A tyrosine with a glutamate right beside it marks a helical site on RsbW, a serine-protein kinase from Mycobacteriales. Leucines and charged side chains surround the pair, and we are following a 64-residue minibinder designed against this surface. Every complex here is a computer model, so the binding outcomes are predictions too, not measurements.

The target: MATLFGGDDSRTDSSISTAGARMEELLFTDEPADADRASELRRELGDWLNELGVDPDRAYDVVLATYEAIANSVEHAYRDHTDRGTLDIRVLCGAQGRIDVKVTDRGDWATRNSDPNRGRGVPLMRALADTAAVTSDQNGTTVHMIWDAIGTS

The starting binder: PVEQYKAILESVPPINDEQFELYPGWFERRGLSDEELIELFREVGRAIGAEEKYREYEARIRAR

Predicted complex (target, then binder):
């Protein structure tokens, strides 16, 4: 990756419209699933939420929960693979603080080892987000988390 | 709710340093004092068999 100016080239921001409402989107695509990159992605997400003016307490919950999902991909999804895998992160920020996060990997972290739900961070994700769902199959795992809009100004 | 989240931490593998950058702030936003946070990490470390690592975390909280 070439560092050109400002150090933000690892991130893609966009605005999209849904039913006439503007939503901000942050995409990280085909990111290497390793610990150093996970730390960078966490910080980039935090900076993005701050730039948008997201309530600091909500931003904290979003960053923590999203890092749990990324960490699962780094530590567990690819443990038996010879090559490191990749992960995608899609974050939407809409009106009144509504936030939608998807973290997708292409590994096998959910049930392959007969491991109980230890180390997955799923219970914390469910406690931090208003909605948290994990879908895992032979093709990969998607974590989808939603923080509902606050409802007033 | 603190007790619920403490139980969650007791049900997962030991948190790493990056997670430790985040979890104390989360509990503090729920009203835990530094002393309460130190006790929480001590109890979690004992429950999951990671006492040495979590003593490092206790020390980092004290140094803040």

That tyrosine is the target's Y67, and the binder's second helix runs past it. Binder E18 pairs with target R42, Q19 and Y23 hydrogen-bond to target E68, and L22 and W26 rest against target L64. Farther along, binder R29 and R30 form salt bridges with target D57 and D61. From the first helix, I8 reaches target L124. Each mutant is built on the best design so far, the working design, and compared with it.

The first change is P13→G, at a binder loop position with no steady target contact. The mutant ranks better and becomes the working design. G13 only grazes target G119, but binder V12 now rests on target L124. A more flexible loop may let the end of the first helix settle against the target.

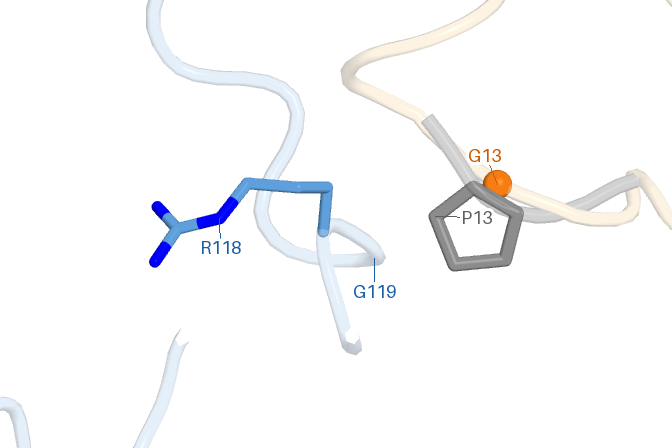
P13→G near target R118 and G119, with the old side chain gray, the new one orange and target residues blue. In every panel, a dashed line is a polar contact in that particular model; the description keeps to bonds found in a majority of the models.

L22→T alters a leucine that lies against target R42, L64 and Y67 and makes a backbone hydrogen bond to Y60. Predicted affinity is lower. Threonine keeps the backbone bond, touches Y60 and L64 and hydrogen-bonds to R42, but it loses Y67, and binder W26 loses target L124. The new polar bond probably cannot repay the lost nonpolar packing.

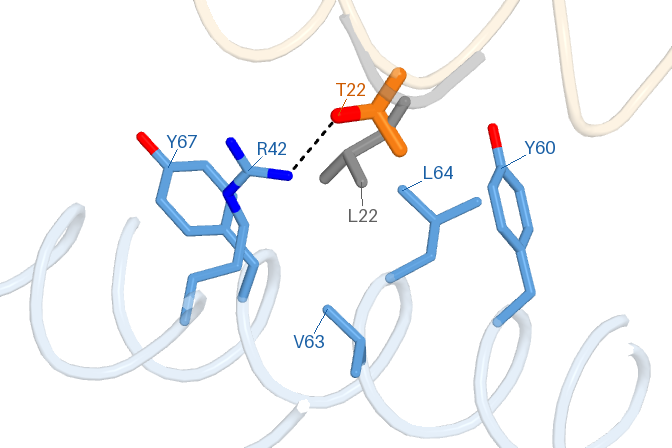
L22→T among target R42, Y60, V63, L64 and Y67.

L22→H puts a ring in the same spot between target R42, L64 and Y67. This mutant ranks worse. Histidine contacts only target Y60, through packing and the backbone bond. A flat, polar ring seems a poor substitute for leucine's shape and oiliness.

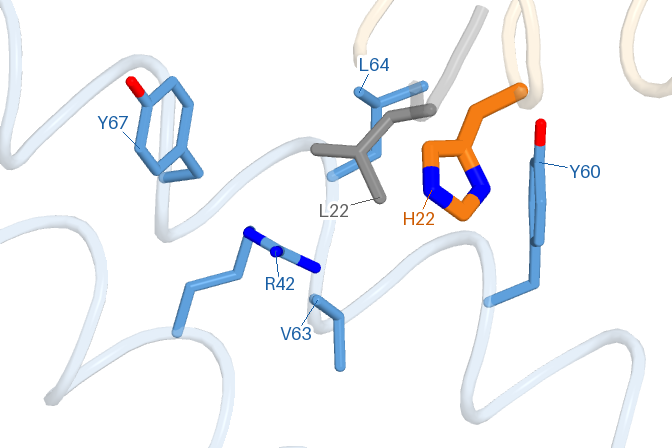
L22→H with target R42, Y60, V63, L64 and Y67.

E18→N and Q19→M come together. Both original residues touch target Y67, while E18 also bonds to S39 and R42, and Q19 to E68. Predicted affinity decreases sharply, and the model cannot place the binder with confidence. Asparagine lacks the charge for a salt bridge and methionine lacks glutamine's hydrogen-bond donor, so either could contribute.

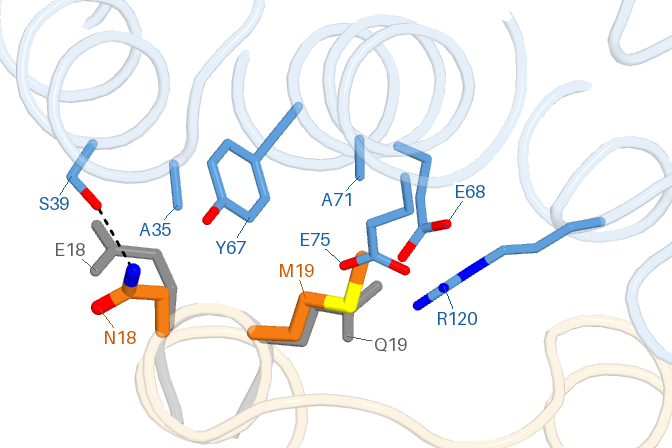
E18→N and Q19→M near target S39, Y67 and E68.

Next are I8→L, where the isoleucine touches target P123 and L124, and I48→V, in the third helix and without steady target contact. The pair is predicted to be helpful, and both changes are carried forward. L8 extends its contacts to target A127, although binder W26 loses target L124 and binder R29 loses a salt bridge to D61. Leucine may fit this nonpolar patch better, but V48 could be acting through the binder's fold.

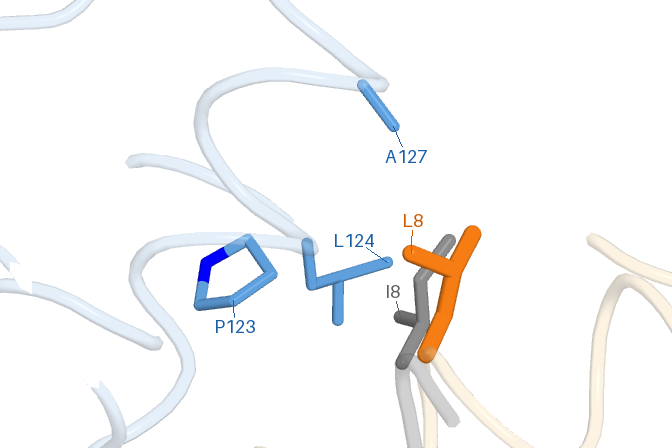
I8→L beside target P123, L124 and A127.

One mutant combines Y23→H, E58→I and R64→Q. The binder's Y23 lies against target L64 and L124 and hydrogen-bonds to E68, whereas its E58 and R64 have no lasting contacts. The result ranks far worse, with no dependable placement on the target. Y23 is the only interface residue involved, but that does not establish which change is responsible.

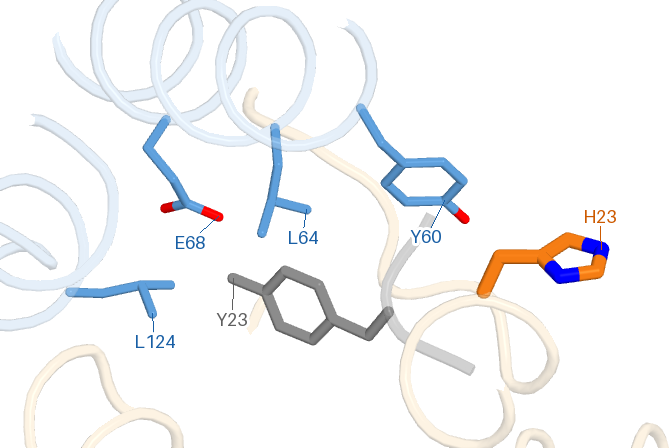
Y23→H overlaid on the earlier design's pose, with target Y60, L64, E68 and L124.

E18→P replaces the glutamate that hydrogen-bonds to target S39, pairs with R42 and leans on Y67. The change is predicted to be harmful. Proline still touches Y67 and its backbone bonds to R42, but the salt bridge and S39 bond disappear. Binder L22 gains target V63, while binder N16 loses its bond to Y67. The missing polar side chain is a likely cause.

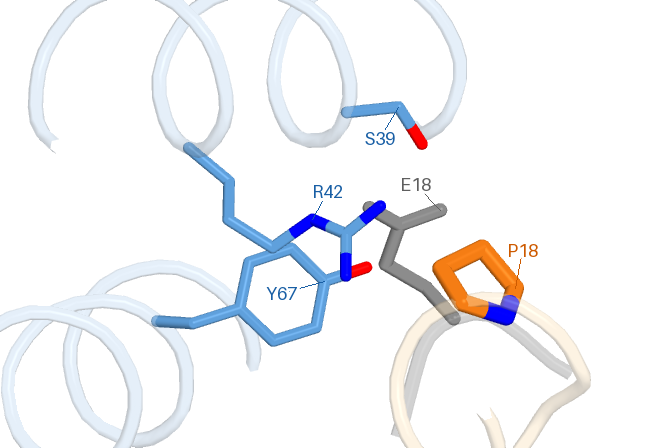
E18→P facing target S39, R42 and Y67.

V12→Y and N16→W introduce two aromatics. The valine nestles against target E68 and L124, and the loop asparagine hydrogen-bonds to Y67 and E75. Predicted affinity is much lower, and no trustworthy complex emerges. Crowding at either position is plausible, as is the loss of asparagine's bonds.

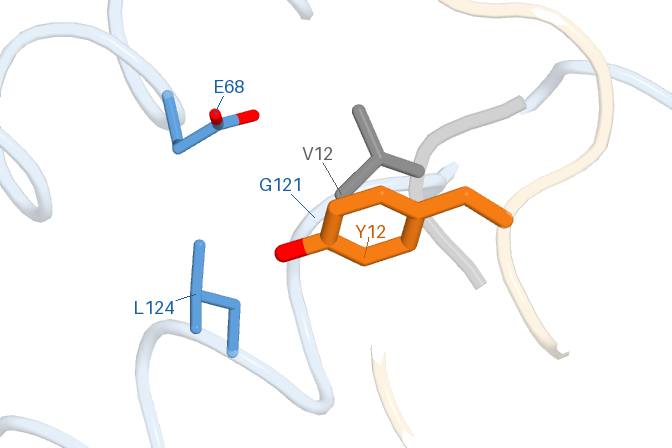
V12→Y next to target E68, G121 and L124.

Y23→H now appears alone, replacing the ring that touches target L64 and L124 and bonds to E68. It ranks far worse, and the binder's position is uncertain. In this background the one change is enough, perhaps because the shorter histidine has trouble spanning those partners.

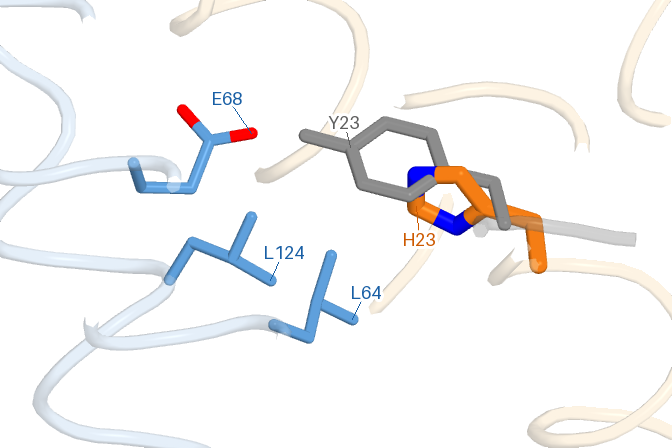
Y23→H with target L64, E68 and L124.

Y23→H returns with E28→R and R64→Q. Again, only the tyrosine has steady contacts, with target L64, E68 and L124. Predicted affinity increases, and all three changes enter the working design. H23 keeps the tyrosine's partners, while binder R28 and Q64 stay out of the interface. The first helix shifts its contacts: Y5 picks up target L124 and L128, and L9 picks up L124, but L8 leaves A127 and S11 loses backbone bonds to target R120 and G121.

The contacts do not explain this reversal. E28→R is absent from both earlier H23 mutants, which makes it a candidate, but it is never tested alone.

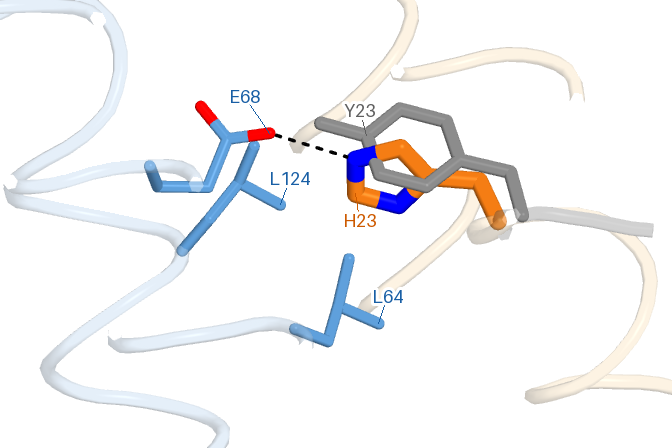
Y23→H beside target L64, E68 and L124.

L22→I and R30→A alter the leucine set among target R42, L64 and Y67 and the arginine paired with target D61. The mutant ranks much worse and has no convincing bound arrangement. Isoleucine branches closer to the backbone and may fit poorly, though the removal of the arginine cannot be separated from that.

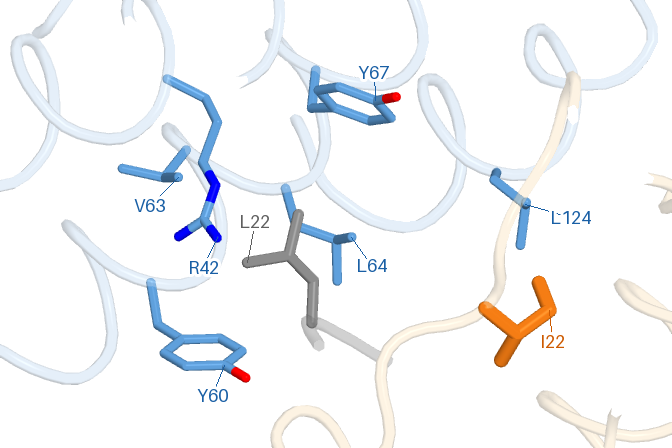
L22→I overlaid on the earlier design's pose, with target R42, Y60, L64 and Y67.

E18→A, E21→L and R29→P all fall in the second helix. E18 engages target S39, R42 and Y67, E21 brushes R42 and Y60, and R29 pairs with D57 while touching P56 and Y60. Predicted affinity decreases steeply, and the model settles on no reliable complex. The changes remove both partners of those salt bridges on the binder's side, and proline may also distort the helix.

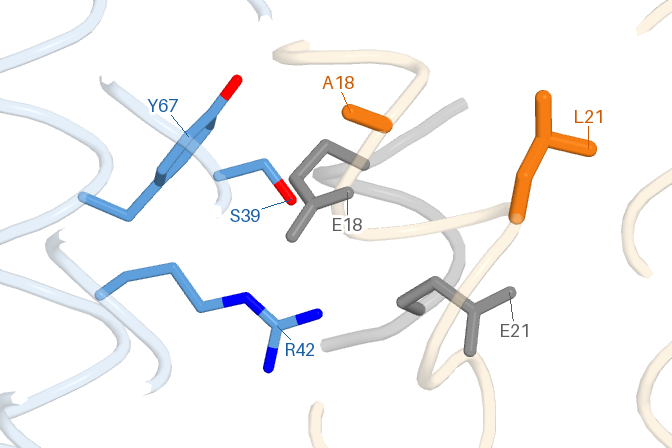
E18→A and E21→L overlaid on the earlier design's pose, near target S39, R42 and Y67.

Q4→E and P24→L, at positions without steady target contact, arrive with R30→Q, at the arginine that pairs with target D61. Predicted affinity is higher, and this becomes the working design. None of the new side chains holds onto the target, so that salt bridge is dispensable here. Binder L8 regains target A127 and S11 regains its backbone bonds to R120 and G121, while Y5 and L9 give up their leucine contacts. Removing a proline may steady the second helix, but the credit belongs to the set.

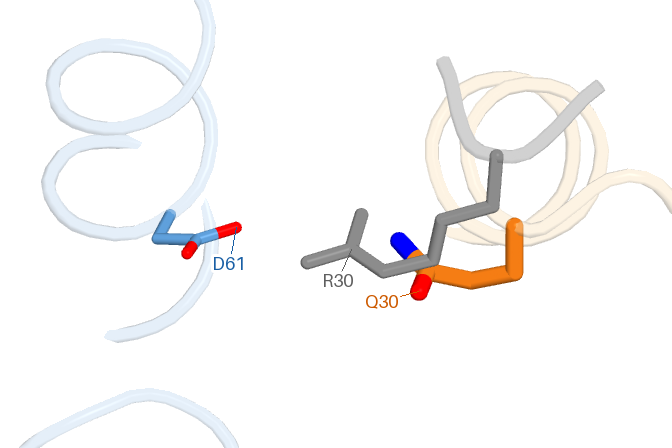
R30→Q opposite target D61.

L8→R, L22→I and R29→Y change three contact residues. L8 covers target P123, L124 and A127, L22 meets R42, L64 and Y67, and R29 touches Y60 and pairs with D57. The combination is predicted to be very harmful, leaving the binding geometry unresolved. A charge on a nonpolar patch, an altered branch point and a lost salt bridge are all possible causes.

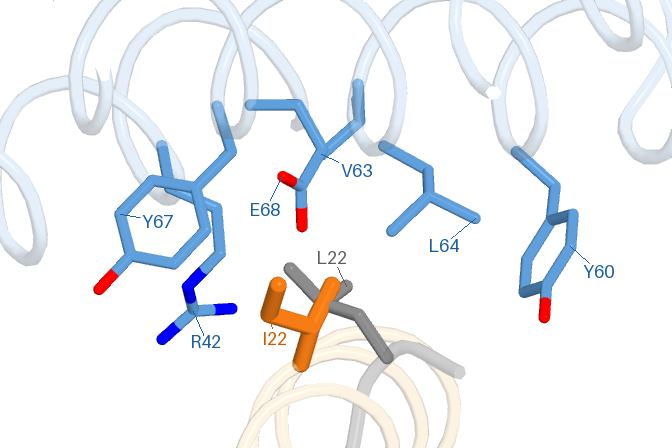
L22→I among target R42, Y60, L64 and Y67.

E18→Q removes the charge from the residue contacting target S39, R42 and Y67. Predicted affinity is about the same, and the working design keeps its glutamate. Glutamine hydrogen-bonds to both S39 and R42 and still rests on Y67. This suggests that reach and hydrogen bonding matter more here than charge.

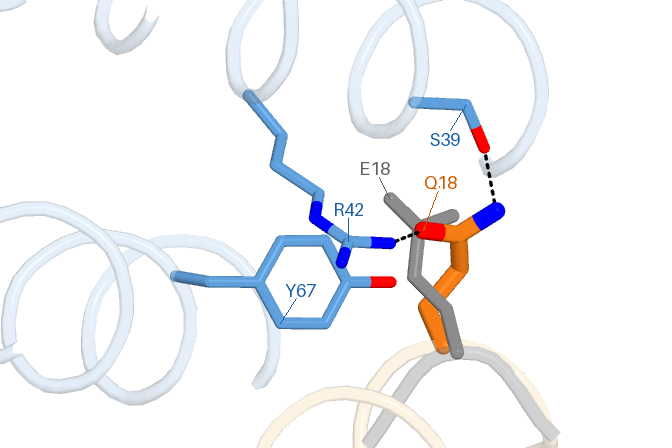
E18→Q with target S39, R42 and Y67.

V12→H, E18→N and G25→M follow. V12 fits against target E68, G121 and L124, E18 engages S39, R42 and Y67, and G25 just skims Y60. The mutant ranks far worse. Even so, H12 bonds to E68 and touches R120 and L124, N18 bonds to all three of glutamate's partners, and M25 lies on Y60. Binder Y5 and L9 return to the target's leucines, while L8 loses A127 and S11 loses its backbone bonds. The histidine may displace the first helix, but a similar shift accompanied an earlier gain, so it cannot explain the drop by itself.

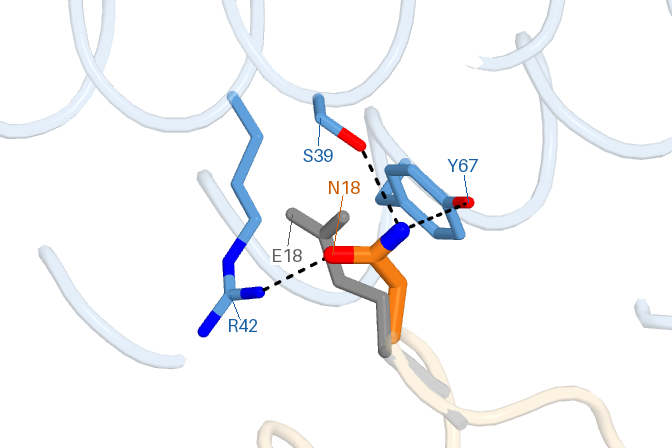
E18→N near target S39, R42 and Y67.

A7→K, V12→L and G13→L enlarge three residues, of which only V12 has steady contacts, with target E68, G121 and L124. Predicted affinity is far lower. K7 makes no lasting contact, L12 only brushes target G119, G121 and L124, and L13 leans on G119. Binder Y5 gains target L124 and L128, while L8's contact with A127 and S11's backbone bonds vanish again. Extra bulk may keep this corner from sitting close to the target's loop.

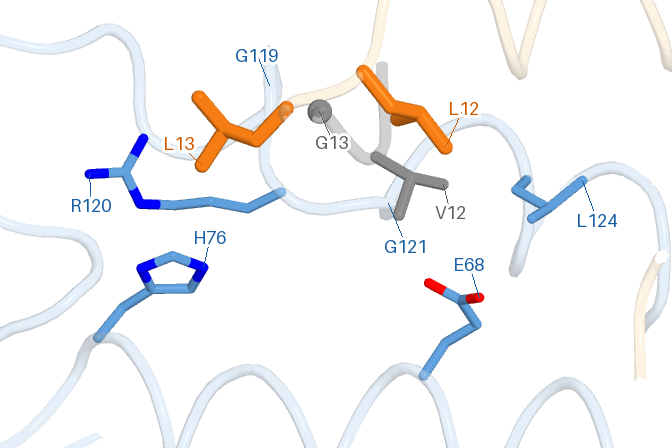
V12→L and G13→L near target E68, G119, R120, G121 and L124.

The best design overall is the one completed by Q4→E, P24→L and R30→Q. It also carries I8→L, P13→G, Y23→H, E28→R, I48→V and R64→Q. It ranks far better than the start, and its interface is predicted with confidence.

Its sequence: PVEEYKALLESVGPINDEQFELHLGWFRRQGLSDEELIELFREVGRAVGAEEKYREYEARIRAQ

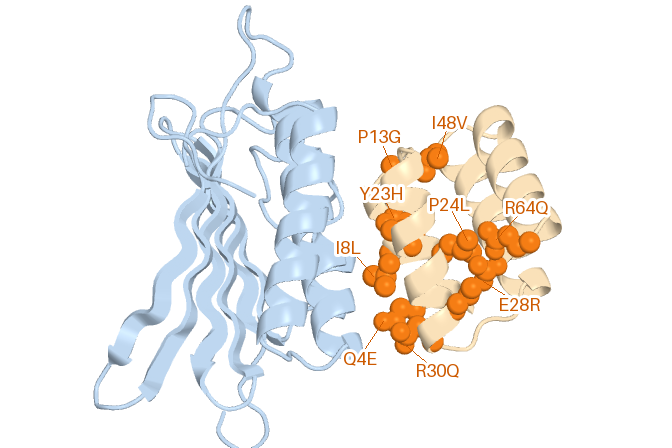
The final complex, with the target pale blue, the binder pale orange and side chains that differ from the start as orange spheres.

The predictions favor a binder that covers the target's nonpolar surface and hydrogen-bonds to the polar residues around it. Binder position 22 prefers leucine against target L64 and Y67. Threonine and histidine rank worse there, as do both combinations containing isoleucine. Position 18 wants a long polar side chain, glutamate or glutamine, that reaches target S39 and R42.

In the best model, binder Q19 and H23 bond to target E68, though histidine is favored in only one of the combinations that introduce it. Binder N16 bonds to target Y67 and E75, W26 covers Y60, L64 and L128, and R29 pairs with D57. Position 30 can do without its charge.

Along the first helix, the predictions favor leucine at 8 against target P123, L124 and A127, a compact valine at 12 and glycine at 13, with S11's backbone meeting the target's loop. They argue against bulk at 12 and proline at 18, although the evidence at 12 comes only from combined changes.